# Antibody recognition of a Pedobacter acyl carrier protein

The surface covered on this acyl carrier protein from Pedobacter comprises a largely nonpolar helix face, an acidic loop with exposed backbone, and the end of the last helix. The binder is an antibody Fv. All structures and binding outcomes described here come from computation rather than measurement.

Target: MPELNNTEIIELLRAKIADHVKIEIDQVDPARNLDEIGLSSLQAVIISGELEDVLEVEIDPMIMFENKTINEVAEKIMQLTNG

Starting design: VH: DVQLQESGPSLVKPSQTLSLTCSVTGDLRRVRYLSWIRKFPGNRLEYMGYVDYDGNAFYNPSLKSRISITRDTSKNQYYLDLNSVTTEDTATYYCANLWLYYWGQGTLVTVSA VL: DIVLTQSPATLSVTPGNSVSLSCRASQSEEIVTHWYQQKSHESPRLLIKANSIRVSGIPSRFSGSGSGTDFTLSINSVETEDFGMYFCQQVGGYPLTFGGGTKLEIK

Backbone model:
């Protein structure tokens, strides 16, 4: 059972987003809104599924649809993994 | 692995409250959200709503005045209450996770006088 | 609510032949879909998630395609165990909604 802390979850999100959007990871600012990064709805759902596989916990497929930051998404994920 | 199982009455009279329980066993991390879905005669599926990890519920607007979805985390049980039922609420009721990978076996509830 | 229209309502096929099932959304904004199979007296079974990703354990003869608001489930070389109902479901807005289904039956 993987146990990642908040920083590790943020880095996992940054890596997944960078890979799917095809940009360098240092361009993925965890404090900026995800819609500014160019993430599509399909990519967001796919990344949510990949995170479920890594973290072994159910994650809402719509967790990244709203105008949220990586920091906010990570906080929600932390709540899901701590239950 | 995770298992979901619905339980409750199979017959409810009109105007009463339909109350069902979903019991979740196995890997509970795979079910952080619990959804209720029903299948009417004629094969139409309706997503009824879900309850999230924090206990917040989200309901289909067509049901919003009649539906309550709640949970008891100490028992790993989730509950559906549907008030003021009519014969049109006759359906097979399923519980499932939010992604709908894991489904219970379904329970037929008939609303009849 | 997002309405999903599945066509045809019924599709008769001889085993060994291939079929395509259509799912179209009522809105112009793009959606993400999942596809389910439901046989008589069984719970729905997820086949394809996120438009085109086959779930582990689902035979390779099943595939999903499409984007935006127009999606297709394809079954290459239909086998007798494939007969039953097929539903699409959108994951793009609440409430989550299902299509009306396509019944796949033996010709």
């Amino acid at each position: 059972m993987p146990e990642l802390n908040n920083t590790e979850i943020i880095e996992l999100l940054r890596a997944k987003i960078a890979d799917h959007v095809k940009i360098e990871i240092d361009q993925v600012d965890p404090a900026r809104n995800l819609d500014e990064i160019g993430l599509s709805s399909l990519q967001a759902v796919i990344i949510s599924g990949e995170l479920e596989d890594v973290l072994e916990v159910e994650i809402d497929p719509m967790i990244m649809f709203e105008n949220k930051t990586i920091n906010e998404v990570a906080e929600k994920i932390m709540q899901l993994t701590n239950g | 692995d995770v298992q979901l199982q619905e339980s409750g009455p199979s017959l409810v009279k009109p105007s009463q409250t339909l109350s069902l329980t979903c019991s979740v066993t196995g890997d509970l991390r795979r079910v952080r959200y619990l959804s209720w879905i029903r299948k009417f005669p004629g094969n139409r599926l309706e997503y009824m709503g879900y309850v999230d990890y924090d206990g917040n519920a989200f309901y289909n607007p067509s049901l919003k005045s009649r539906i309550s979805i709640t949970r008891d985390t100490s028992k790993n049980q989730y509950y559906l209450d549907l008030n003021s039922v009519t014969t049109e609420d006759t359906a097979t009721y399923y519980c499932a996770n939010l992604w709908l990978y894991y489904w219970g076996q379904g329970t037929l509830v008939t609303v009849s006088a | 609510d997002i309405v999903l229209t599945q066509s045809p309502a019924t599709l008769s096929v001889t085993p060994g032949n291939s079929v395509s099932l259509s799912c179209r959304a009522s809105q112009s904004e793009e959606i993400v879909t999942h596809w389910y199979q439901q046989k008589s007296h069984e719970s729905p079974r997820l086949l394809i998630k996120a438009n085109s990703i086959r779930v582990s354990g689902i035979p390779s003869r099943f595939s999903g395609s499409g984007s935006g608001t127009d999606f297709t489930l394809s079954i290459n070389s239909v086998e007798t165990e494939d007969f039953g109902m097929y539903f699409c479901q959108q994951v793009g807005g609440y409430p989550l909604t299902f299509g009306g289904g396509t019944k796949l039956e033996i010709k």

Numbering is sequential along each chain. Binder residues are marked VH or VL, and unmarked residues belong to the target. Initially, VH CDR-H1 runs along the loop around Glu58, VH Trp99 lies between that loop and the helix bearing Val45, and VL covers Leu42, Ile46 and Met62. Each mutant is made from, and compared with, the best design so far, called the working design.

Mutant 1. VH arginine 29 to lysine is paired with VH tyrosine 33 to leucine. The arginine touches Val57 and hydrogen-bonds to the backbone of Leu55 and Glu58. The tyrosine lies against Glu58, Ile59, Asp60 and Leu80. Predicted binding is far weaker, and the pair is dropped. No reliable bound arrangement emerges, so the effects of the two swaps cannot be separated.

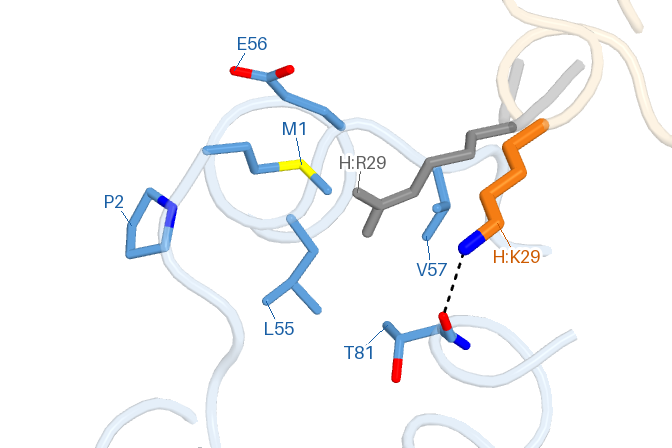
VH arginine 29 (gray) to lysine (orange), with target residues including Leu55, Glu56 and Val57 in blue. Throughout, dashed lines are the polar contacts of just the one model drawn; the text counts only contacts that most of the models share.

Mutant 2. VH arginine 29 to leucine alone replaces the side chain that reaches Leu55 and Val57. The swap is predicted to be neutral and is not kept. Leucine loses the Leu55 hydrogen bond but retains the Val57 contact and backbone pairing with Glu58, suggesting that charge is dispensable here.

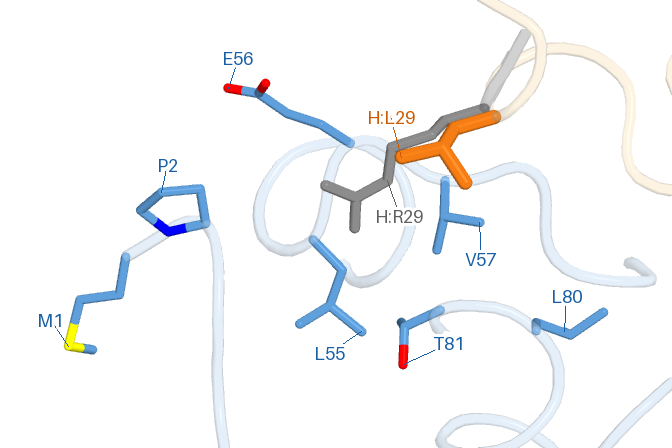
VH arginine 29 to leucine, near Leu55, Glu56 and Val57.

Mutant 3. VL tyrosine 94 to isoleucine removes a CDR-L3 ring that rests on Met62. Predicted affinity is about the same, so tyrosine stays. Isoleucine makes no lasting contact, while VH Arg29 gains hydrogen bonds to the backbone of Glu56 and Thr81. Either the ring contributes little or these bonds offset its loss.

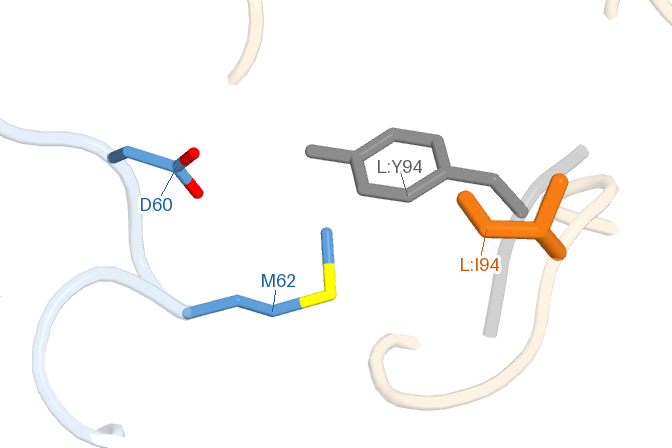
VL tyrosine 94 to isoleucine, near Asp60 and Met62.

Mutant 4. VL glycine 92 to leucine adds a side chain where CDR-L3 only grazes Met62. The modelled interaction gets stronger, and this becomes the working design. Leucine meets Ser41, Val45, Pro61 and Met62, probably burying nonpolar surface between helix and loop that glycine leaves open.

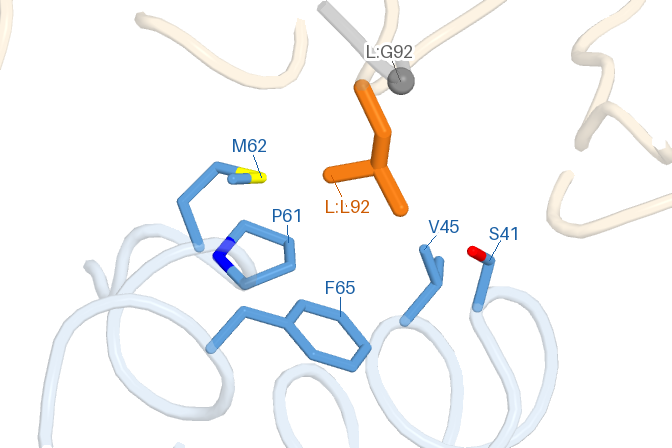
VL glycine 92 to leucine, among Ser41, Val45, Pro61, Met62 and Phe65.

Mutant 5. VL valine 91 to isoleucine enlarges a residue that now just brushes Val45. Predicted binding is essentially unchanged, and valine stays. Isoleucine settles against Val45, but VL Leu92 loses Val45 and Pro61, and VL Val32 loses Ser41. The neighbours appear to trade contacts without net gain.

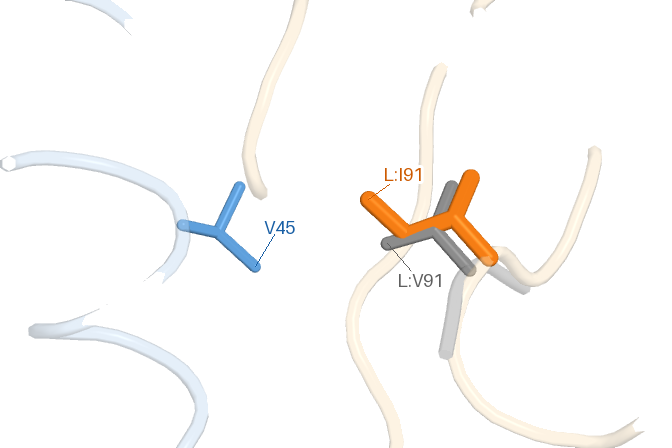
VL valine 91 to isoleucine, beside Val45.

Mutant 6. VH arginine 32 to tyrosine accompanies VH tyrosine 33 to alanine. Both original residues hydrogen-bond to Glu58 through their backbones, and together they cover Val57 through Asp60. The arginine also bonds to the Leu80 backbone. The pair is predicted to be strongly deleterious and is discarded. The complex cannot be modelled with confidence. Lost support along the loop is plausible, though neither swap is tested alone.

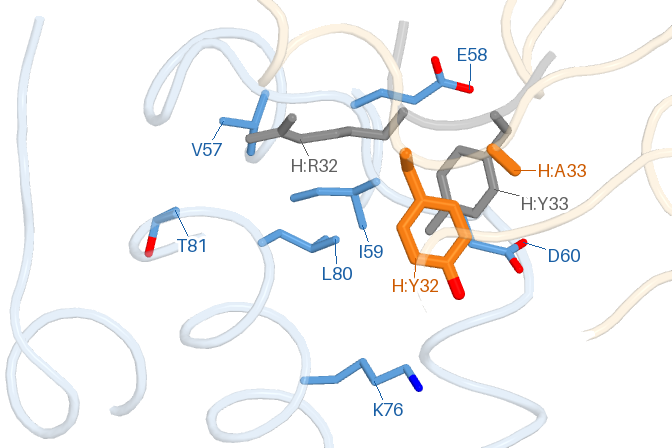
VH arginine 32 to tyrosine and VH tyrosine 33 to alanine, near Val57 through Asp60 and Leu80.

Mutant 7. VL leucine 96 to arginine changes a CDR-L3 residue with no persistent target contact. Predicted affinity increases, and the swap is carried forward. Arginine only just reaches Asp60 in this model, so attraction to the acidic loop is a likelier explanation than packing.

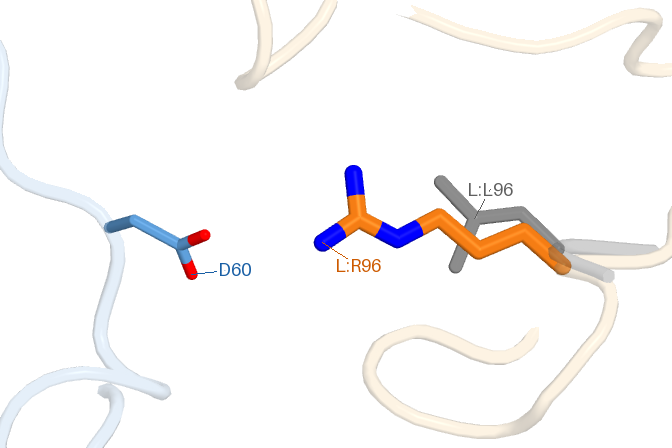
VL leucine 96 to arginine, near Asp60.

Mutant 8. VL leucine 92 to tyrosine puts a ring where leucine touches Ser41, Val45, Pro61 and Met62. The modelled interaction gets weaker, and leucine is retained. Tyrosine keeps only Ser41, and new hydrogen bonds from VL Glu30 to that serine do not compensate. The ring probably fits the nonpolar patch less well.

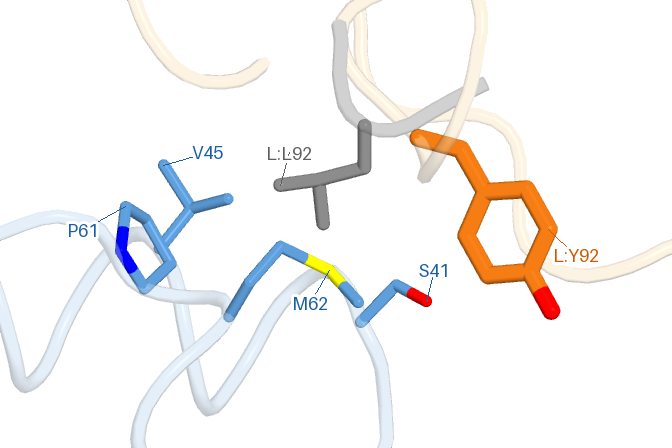
VL leucine 92 to tyrosine, with Ser41, Val45, Pro61 and Met62.

Mutant 9. VH leucine 98 to lysine alters a CDR-H3 residue that leans on Asp60 and bonds through its backbone to Glu58. The swap is predicted to be harmful and is rejected. Lysine preserves both contacts and adds a salt bridge to Asp60, while VH Trp99 loses Gly49. Stripping water from the charge, or shifting the tryptophan, may cost more than the bridge returns.

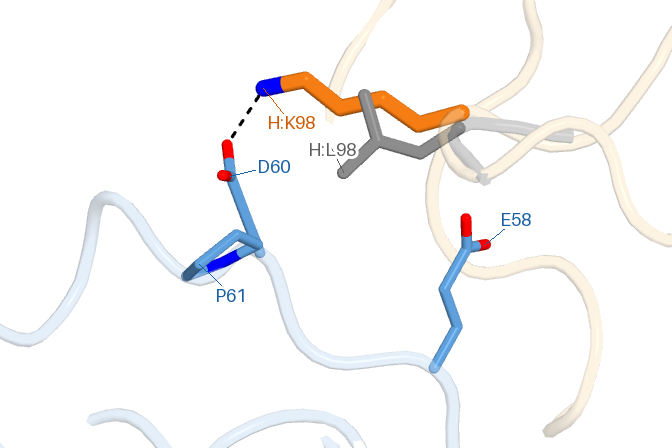
VH leucine 98 to lysine, near Glu58, Asp60 and Pro61.

Mutant 10. VH aspartate 52 to glutamate lengthens a CDR-H2 side chain that has no stable target contact. Predicted affinity holds level, and aspartate stays. Glutamate forms a salt bridge with Lys76 but also approaches Asp60 and Glu66, so attraction and repulsion may cancel.

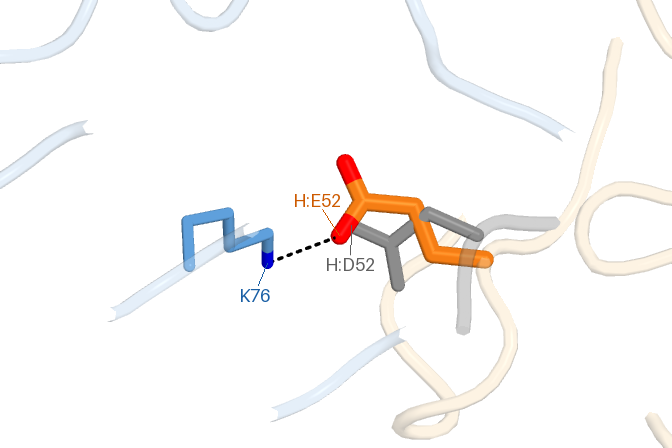
VH aspartate 52 to glutamate, near Lys76.

Mutant 11. VH arginine 29 to glycine comes with VL leucine 92 to valine. The arginine touches Val57 and pairs with the Glu58 backbone, while the leucine spans Ser41, Val45, Pro61 and Met62. Predicted binding is weaker, and neither is kept. Glycine retains only the backbone pairing, valine reaches only Ser41, and VH Arg32 loses Val57. Reduced packing at either site could be responsible.

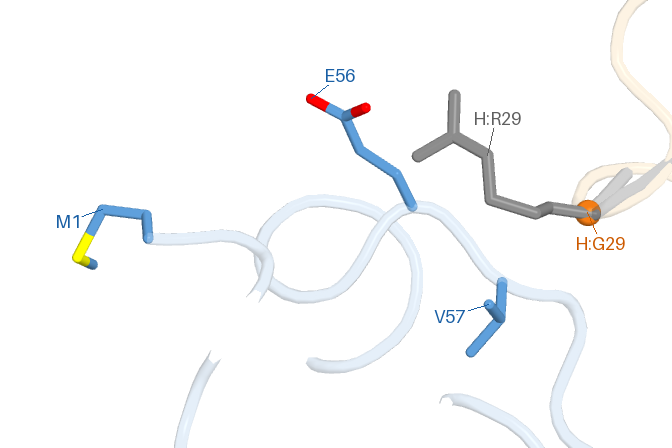
VH arginine 29 to glycine, near Met1, Glu56 and Val57.

Mutant 12. VH leucine 98 to isoleucine is combined with VL valine 91 to isoleucine. The leucine contacts Glu58 and Asp60, and the valine skims Val45. The pair is predicted to be beneficial, and both enter the working design. VH Ile98 adds packing against Glu58, VL Ile91 meets Val45 and Pro61, VL Leu92 reaches Phe65, and VH Arg29 bonds to the Glu56 backbone. Meanwhile, VH Trp99 releases Glu58 and VL Val32 loses Ser41. The VL swap alone is predicted to be neutral in an earlier background (mutant 5), so the gain may depend on VH Ile98 or on the combination.

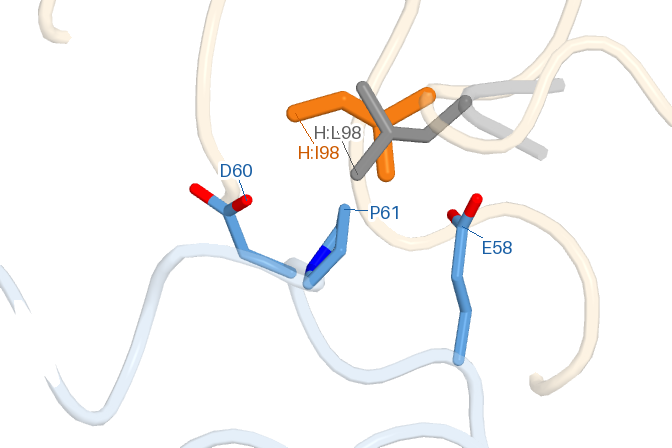
VH leucine 98 to isoleucine, near Glu58, Asp60 and Pro61.

Mutant 13. VL asparagine 51 to leucine changes a CDR-L2 residue in glancing contact with Leu42. The swap is predicted to be harmless but is not adopted. Leucine rests on Leu42 and VL Glu30 hydrogen-bonds to Ser41, contacts perhaps too exposed to add much.

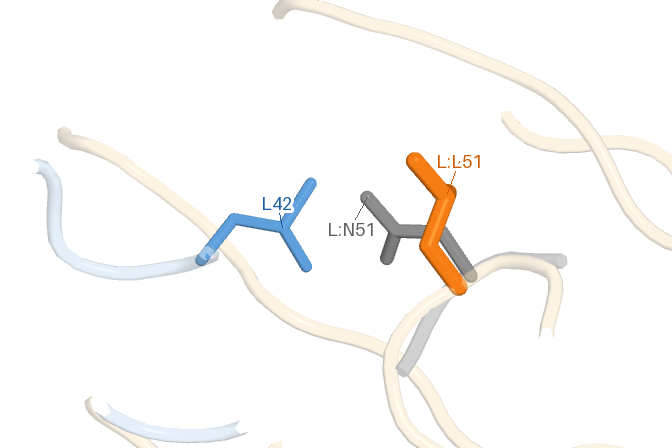
VL asparagine 51 to leucine, beside Leu42.

Mutant 14. VL glutamate 30 to aspartate shortens a CDR-L1 side chain with no regular partner on the target. The modelled interaction stays much the same, and glutamate remains. Aspartate also finds no partner, which probably explains the result.

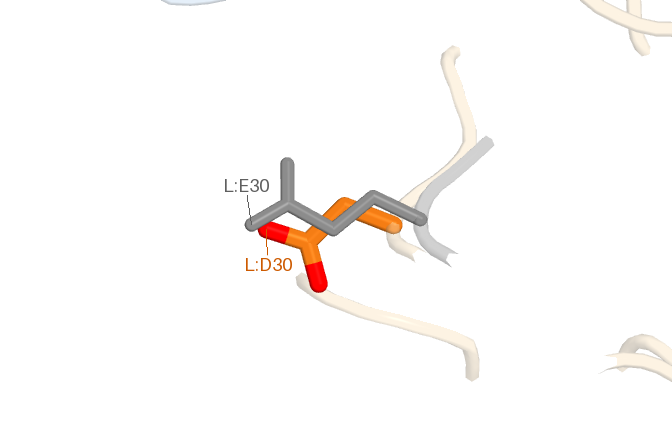
VL glutamate 30 to aspartate, with no target residue near enough to show.

Mutant 15. VL alanine 50 to tyrosine enlarges a CDR-L2 residue that lightly touches Leu42, Val45 and Ile46. Predicted affinity decreases sharply, so alanine stays. Tyrosine presses on Val45 and Ile46, and VH Trp99 regains Glu58, but VL Ile53 loses Ile46 and VL Ile91 loses Pro61. The ring may act as a wedge that displaces its neighbours.

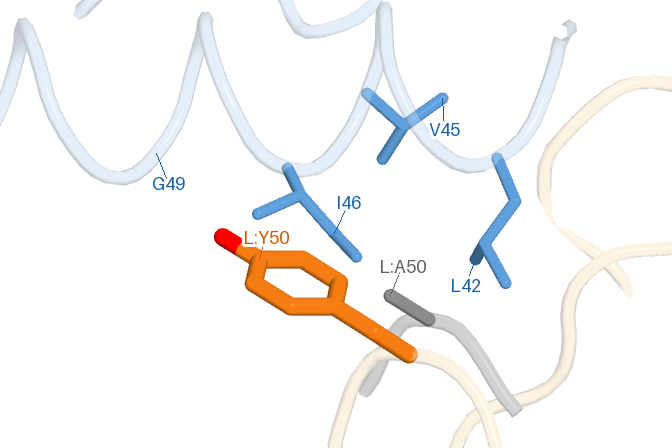
VL alanine 50 to tyrosine, facing Leu42, Val45, Ile46 and Gly49.

Mutant 16. VL isoleucine 31 to glycine removes a CDR-L1 side chain lacking sustained target contact. The change is predicted to be neutral and is set aside. Glycine likewise makes no contact, and the accompanying loss of packing between VH Arg29 and Met1 seems to matter little.

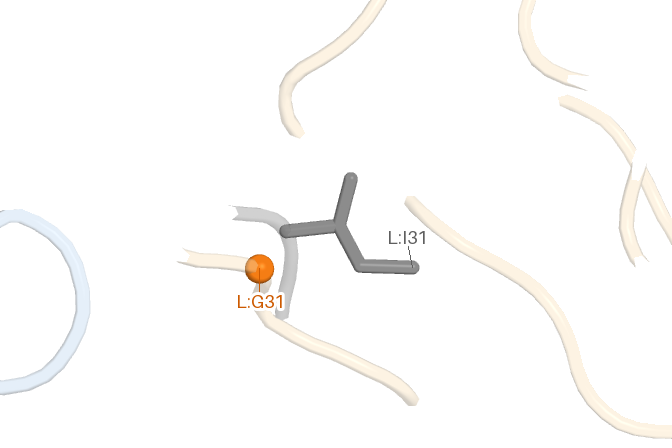
VL isoleucine 31 to glycine, with no target residue close enough to draw.

Mutant 17. VH arginine 29 to leucine returns, with the arginine now touching Met1 and Val57 and bonding to the backbone of Leu55, Glu56 and Glu58. Predicted binding hardly moves, and arginine stays. Leucine keeps the packing and the Glu58 pairing, again suggesting that the side-chain hydrogen bonds are expendable.

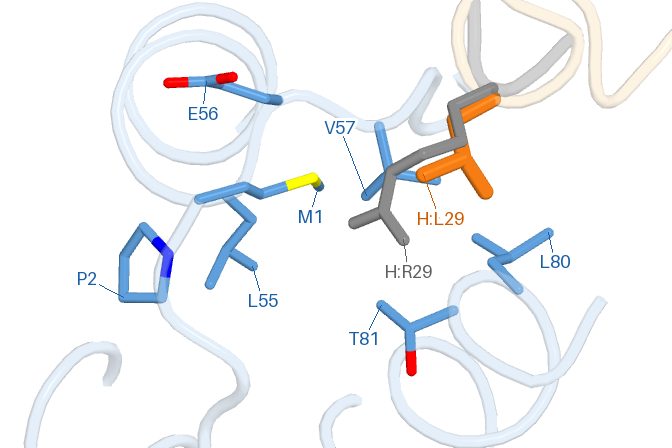
VH arginine 29 to leucine, near Met1, Leu55, Glu56 and Val57.

Mutant 18. VH aspartate 54 to asparagine removes a CDR-H2 charge at the fringe of Lys76 and Gln79. Predicted affinity is about equal, and the swap is not kept. Asparagine only grazes Gln79, so the position is probably too peripheral for its charge to count.

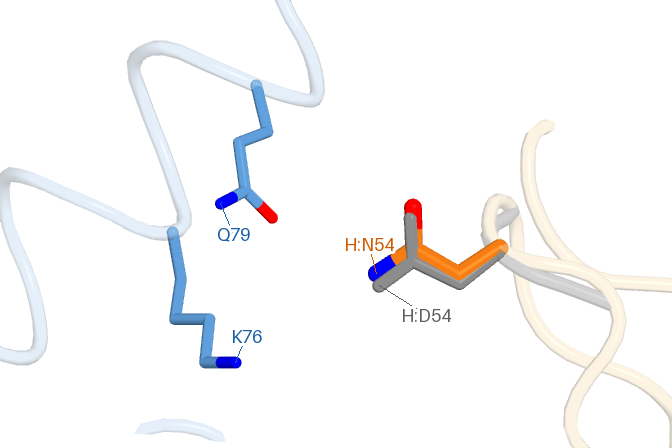
VH aspartate 54 to asparagine, near Lys76 and Gln79.

The best design overall is mutant 12, which differs from the start by VH Ile98 and VL Ile91, VL Leu92 and VL Arg96. Its predicted binding is far stronger than that of the starting design, and its interface is modelled with moderate confidence.

Final design: VH: DVQLQESGPSLVKPSQTLSLTCSVTGDLRRVRYLSWIRKFPGNRLEYMGYVDYDGNAFYNPSLKSRISITRDTSKNQYYLDLNSVTTEDTATYYCANIWLYYWGQGTLVTVSA VL: DIVLTQSPATLSVTPGNSVSLSCRASQSEEIVTHWYQQKSHESPRLLIKANSIRVSGIPSRFSGSGSGTDFTLSINSVETEDFGMYFCQQILGYPRTFGGGTKLEIK

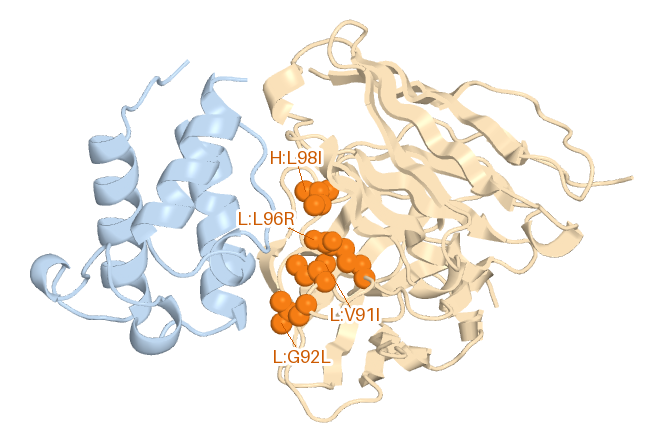
The final complex, with the target pale blue, the binder pale orange and the changed side chains as orange spheres.

On this target, the predictions favor hydrogen bonding along the acidic loop together with closely fitted nonpolar packing. VH Arg32, VH Tyr33 and VH Asn97 hold the region around Glu58, while VH Trp99 lies on the helix and bonds to Glu52, although none is tested individually. The patch around Val45, Pro61 and Met62 favors leucine at VL 92 over glycine or tyrosine, and isoleucines at VL 91 and VH 98 are favored as a pair. Positive charge suits VL 96, whose arginine forms a salt bridge with Asp60 in the final model. VH 29 accepts arginine or leucine, both of which cover Val57.

The predictions argue against tyrosine in place of the small VL Ala50, lysine at VH 98 despite its salt bridge, trimming VH 29 and VL 92 together, and the paired CDR-H1 swaps that remove VH Tyr33. An added contact appears to be worth little if it displaces neighbouring ones or brings like charges together.